Student: The binder covers a mostly helical surface of a C_GCAxxG_C_C family protein from Gammaproteobacteria, where a stretch near the N-terminus lies beside helices from the far end of the chain.

The target is: MMHDEREDPNRSPVERFGDGCSCSQAIVASHADRYGLDQRLALRIASGLGGGLGRAGGTCGALTGAALVLGLELGTEDIADKAAKERTYRAVRELQDRFAARHGTTQCRQLLGCDISDPAGYQLAREQGLFLSACPTFVASAAALLDELLDGTTR

The starting design, an 88-residue minibinder, is: DPERMFRNFFEFMRRFEEDFSPELREALEKLVESGDYDRELMEDFKNALEKELEKFEKGKLTREDYYMLEYALSQFKKLMKEEEERDQ

The two are predicted to dock like this:
């Protein structure tokens, strides 16, 4: 059976972003099968994280998406498991620190150089093509950092 | 809009051009300077991207740069296809 390239569950995060996923959707969906997470559910659960949390220009969606994946890898369904909580927080913190070291910030509005939470700022970002010219960089960077953290776990 | 698509692509490429090999950088510069997206120059640039990606298997390319170049190649192939269709 031939598959539509856009439906291939093994496509990289940046390929998924290029096909129309938000930054967060791209990261979560590209890792979903590893954890038995349904692709449609992965896309839905990541939907609100784009544009720096619902286009508020906050924390980059590639980072919040990666944090969800770190939760799937390191987290726990046992809410009393303090060791798992701390290990997960440490990984998410390391992700953010490394990203900020490379890009100067984790905040979408600073990464893009305009405040997309404001209609004028959003319009400017679209007119200048910033979502297409800049955001793939942030997806690639967050995905690479995520891969390194996942490879470094002993689980 | 082809001009807008090429502009966005070139702006993306410049965000990490410091990591390019001299060959990839030269191919990009020739394509940009031509301004008319000559088919031979576009093919040369595509081939330079492919060659740069081969470095990943040799351990000479970071995962981040690999993702960037993979995206670049995928998007440039789309641009080449749209340019061919426009000329028909």

How do they meet?

Tutor: Binder helix 4 runs across the target from D147 past V14 to D19, while helix 1 lies near the target's S133. Every structure and outcome here comes from computation, with no measured affinity behind it. Each mutant is compared with the parent sequence, the best design up to that point.

Student: What does E64Q do? In helix 4, E64 forms a salt bridge with target R102, hydrogen-bonds to S141 and rests against A140.

Tutor: The modelled interface deteriorates. Glutamine hydrogen-bonds to R102 and touches S141, but probably offers too little to replace the charge pair and the A140 contact.

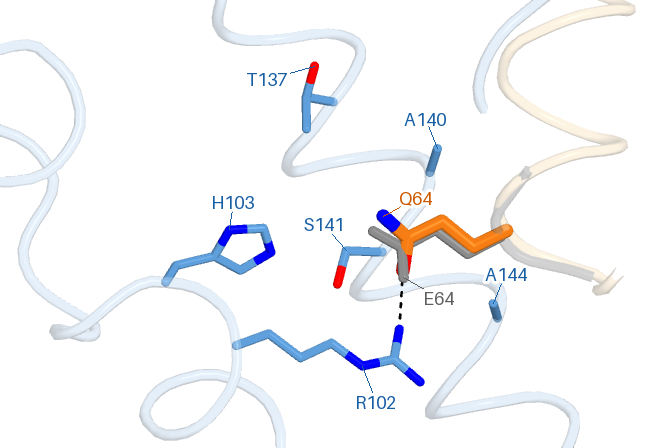
E64Q near target R102, A140 and S141, with the old side chain gray, the new one orange and target residues blue. In every panel, a dashed line is a polar contact in that particular model; some don't hold up in repeat predictions, and the text doesn't count them.

Student: And M68R, replacing a helix 4 methionine that lies against target T137 and A140?

Tutor: It is predicted to boost binding and enters the parent sequence. Binder Y67 gains packing against target D147, but the arginine itself sits near the target's similarly charged R102, so its contacts don't explain the gain.

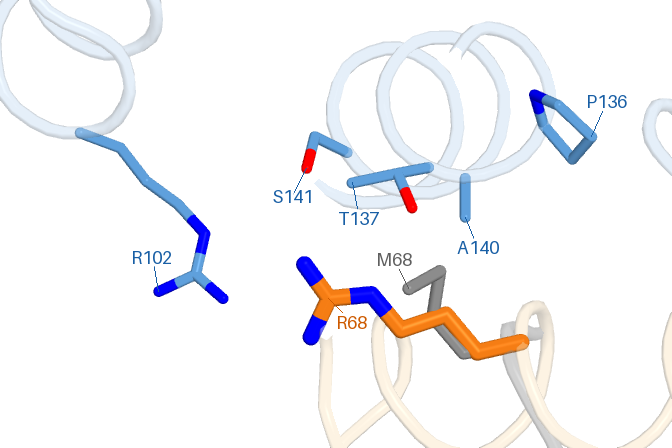
M68R near target R102, T137 and A140.

Student: What about R15L/Y71L? R15, in helix 1, touches target A134 and hydrogen-bonds to the S133 backbone. Y71, in helix 4, covers target V14, G18 and P136.

Tutor: The modelled interface deteriorates sharply, and the binder cannot be placed reliably. Losing either the hydrogen bond or the aromatic ring could be responsible.

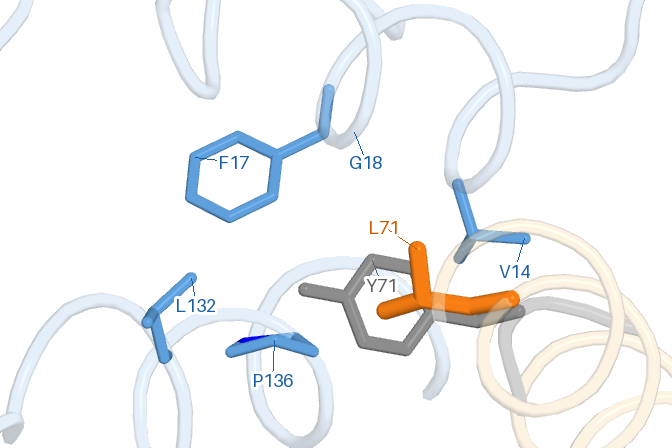
Y71L among target V14, G18 and P136.

Student: R63A/Y71E changes that tyrosine too, along with a helix 4 arginine that touches target A144 and pairs with D147.

Tutor: This mutant is predicted to diminish binding greatly, and its placement is uncertain. A carboxylate probably suits the nonpolar V14 and P136 poorly, though removing the salt bridge may also count.

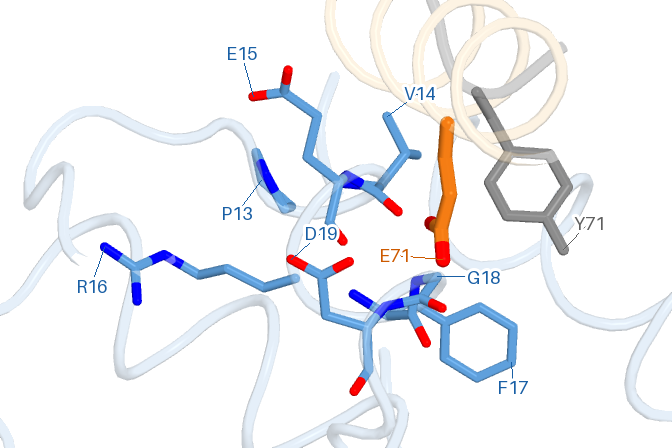
Y71E, laid onto the earlier design's pose, near target V14, E15 and G18.

Student: How does R7M fare? R7, in helix 1, only grazes target E127 and Q128.

Tutor: Predicted binding is essentially unchanged, so R7 stays. Methionine finds no lasting contact, suggesting a peripheral position.

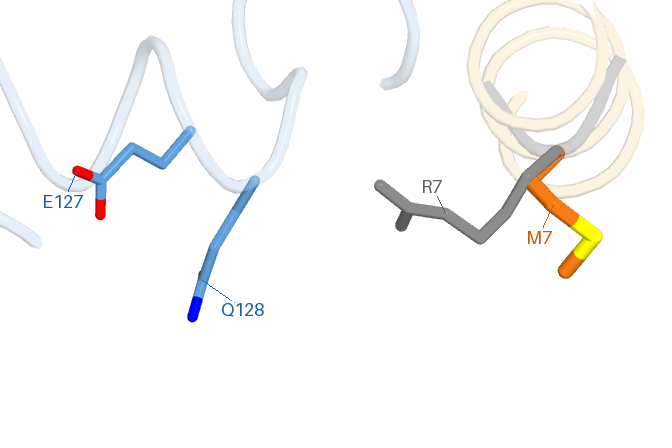
R7M near target E127 and Q128.

Student: And R7Y/F12K, which also replaces the helix 1 phenylalanine resting on target S133 and P136?

Tutor: The modelled interface deteriorates badly. Y7 has no stable partner, and K12 reaches target L132 and S133 but leaves P136. Binder R15 and Y67 also lose some packing. The missing phenyl ring is a plausible cause, though this pair doesn't isolate it.

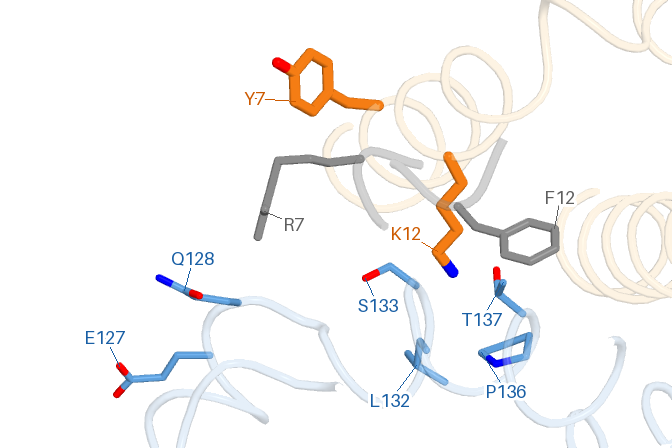
R7Y/F12K with target E127, Q128, S133 and P136.

Student: What happens with N8F? This helix 1 asparagine brushes target Q128, G129, L132 and S133.

Tutor: The modelled interface improves, and F8 is carried forward. Its ring settles against Q128, G129 and L132, while binder M5 also reaches L132. The larger nonpolar side chain probably fills space that asparagine leaves open.

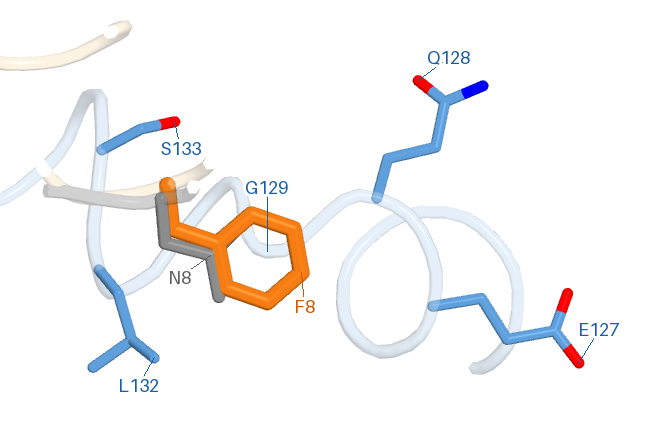
N8F beside target Q128, G129 and L132.

Student: What of Y71M alone, where the tyrosine meets target V14, G18 and P136?

Tutor: It is predicted to diminish binding severely. Methionine keeps V14 and P136 and adds target F17 and V139, but leaves G18. Binder K78 also loses its salt bridge to target D19. A flexible chain may seat the helix differently from a flat ring.

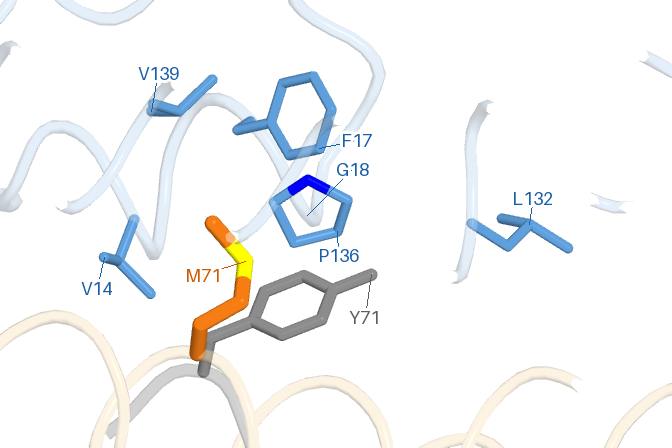
Y71M among target V14, F17, P136 and V139.

Student: And F8Y/R68D? F8 lies on target Q128, G129 and L132, while R68 skims target T137, A140 and S141.

Tutor: Here the modelled interface deteriorates steeply, leaving no dependable arrangement to inspect. The added hydroxyl, the charge reversal or aspartate's poor fit in helices could each contribute.

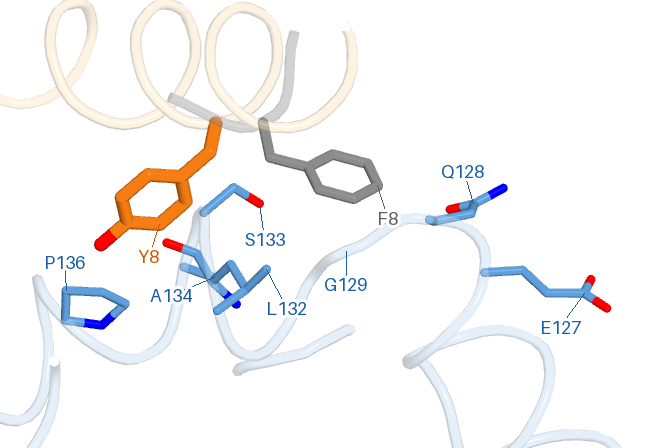
F8Y, laid onto the earlier design's pose, near target Q128, G129 and L132.

Student: S74, in helix 4, has no consistent contact with the target. What does S74H do?

Tutor: The substitution is predicted to boost binding and joins the parent sequence. Histidine lies against target E15 and D19 and hydrogen-bonds to D19, apparently spanning a gap too wide for serine. Binder E70 and Q75 gain contacts with target V14 and G18, respectively.

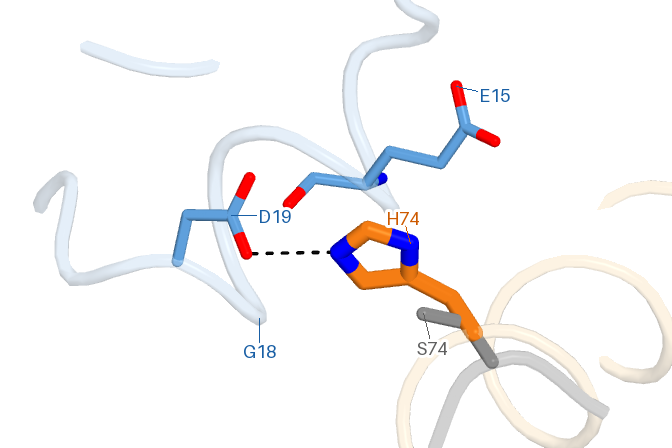
S74H beside target E15, G18 and D19.

Student: How about R4Y? In helix 1, R4 hydrogen-bonds to the backbone of target E127.

Tutor: The modelled interface holds about level, and R4 remains. Tyrosine bonds to the backbone of target R126 and touches L132, seemingly an even trade.

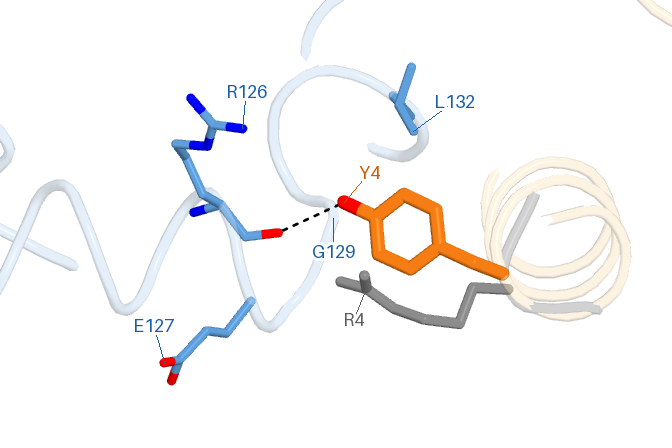
R4Y near target R126, E127 and L132.

Student: And F12L, at the ring that meets target S133 and P136?

Tutor: It is predicted to diminish binding substantially. Leucine only grazes S133 and misses P136. Binder R4, M5 and F8 each lose a contact, despite new ones for F8 and Y71, so the ring probably helps position helix 1.

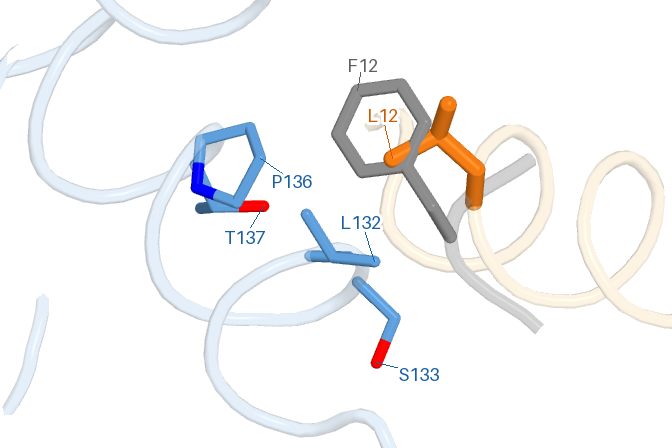
F12L near target S133 and P136.

Student: What about E11Q/R15M in helix 1? E11 lightly touches target Q128 and S133, while R15 contacts S133 and A134, bonding to the S133 backbone.

Tutor: Predicted binding hardly moves, and neither substitution is kept. Q11 hydrogen-bonds to S133 and the Q128 backbone, while M15 retains only A134. Gains and losses may cancel.

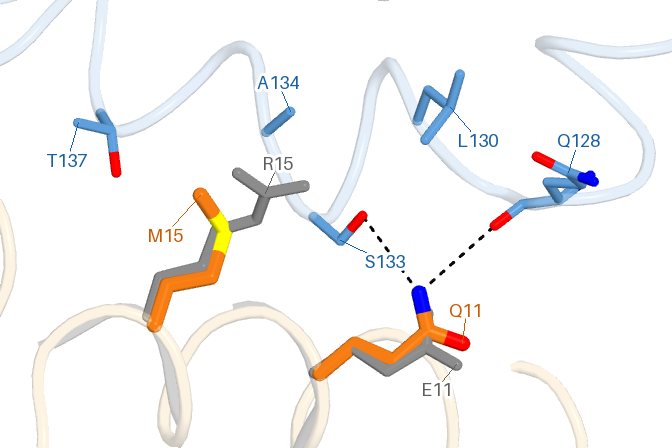
E11Q/R15M with target Q128, S133 and A134.

Student: Y67, in helix 4, sits against target P13, V14, A140, A143 and A144 and hydrogen-bonds to D147. What follows from Y67I?

Tutor: The modelled interface deteriorates greatly. Isoleucine keeps V14 and the alanines but reaches neither P13 nor D147, and binder E70 loses its hold on target S12, V14 and E15. Tyrosine's length and hydroxyl may both matter.

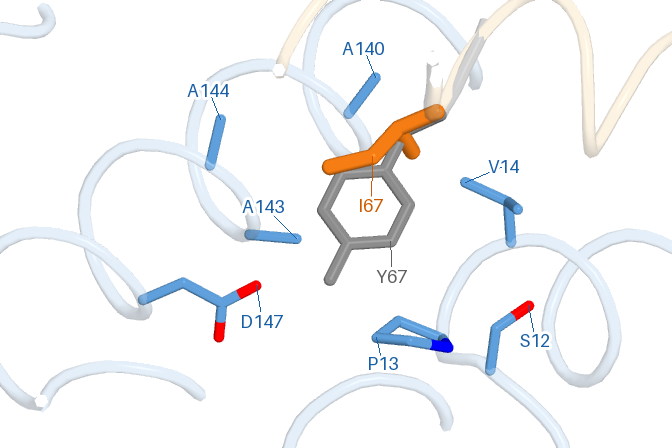
Y67I among target P13, V14, A143 and D147.

Student: And E11Y/E70I? E11 skims target Q128 and S133. E70, in helix 4, hydrogen-bonds to target S12 and touches V14 and the similarly charged E15.

Tutor: There is little predicted change, so the parent sequence stands. Y11 stays marginal, and I70 keeps V14 and E15. Relief from repulsion may offset the lost hydrogen bonds to S12 and, from binder R15, to S133.

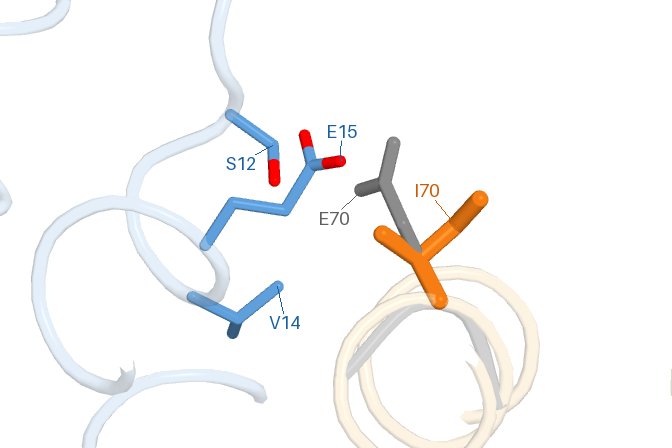
E70I beside target S12, V14 and E15.

Student: What does Y71W do where tyrosine covers target V14, G18 and P136?

Tutor: It is predicted to diminish binding. Tryptophan retains V14 and P136 but loses G18, which binder H74 now touches. An aromatic ring seems a partial substitute, but this bulkier one probably fits less well.

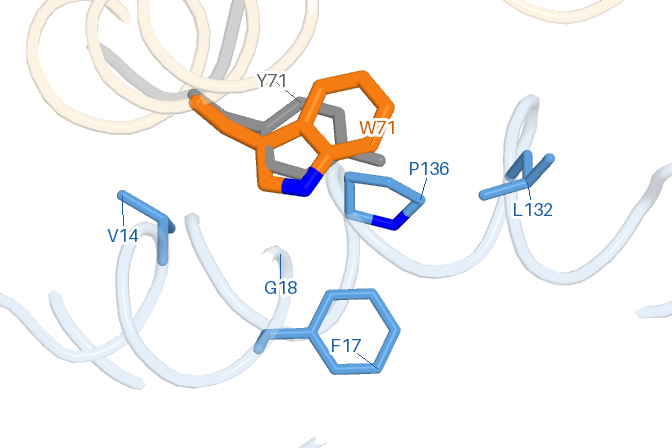
Y71W among target V14, G18 and P136.

Student: And R7M/E64Y? R7 now has no persistent contact, while E64 pairs with target R102, bonds to S141 and touches A140.

Tutor: The modelled interface improves, and both substitutions are kept. M7 still has no stable partner. Y64 lies against R102, A140 and S141, and binder R68 no longer sits close to R102. Since R7M alone is neutral in an earlier parent sequence, tyrosine is the likelier cause, its broad face perhaps more than repaying the lost salt bridge.

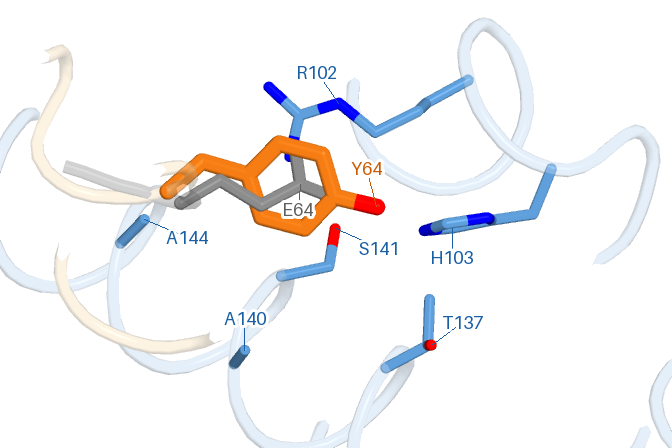
E64Y near target R102, A140 and S141.

Student: Which design comes out best overall?

Tutor: The one carrying R7M/N8F/E64Y/M68R/S74H. Its interface is modelled with confidence and improves greatly on the start.

Its sequence is: DPERMFMFFFEFMRRFEEDFSPELREALEKLVESGDYDRELMEDFKNALEKELEKFEKGKLTRYDYYRLEYALHQFKKLMKEEEERDQ

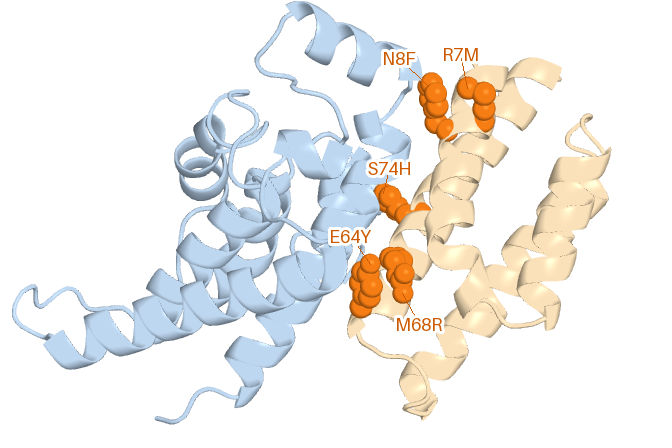
The final complex, with the target pale blue, the binder pale orange and side chains that differ from the start as orange spheres.

Student: So what does this target want from a binder?

Tutor: The predictions favor an aromatic core: binder F12 on target S133 and P136, Y71 across target V14, G18 and P136, and Y67 spanning target P13 to D147. Around it, they favor phenylalanine at binder position 8 against target L132, histidine at 74 reaching target D19, and probably tyrosine at 64 against target R102. Arginine is preferred to methionine at 68, for unclear reasons. Binder R63 and K78 supply flanking salt bridges, though neither is varied alone.

Binder positions 4, 7, 11, 15 and 70 tolerate some substitutions. The changes to avoid, by these predictions, are replacing the core rings with aliphatic or charged side chains, enlarging Y71 to tryptophan, placing glutamine at 64, and combining F8Y with R68D.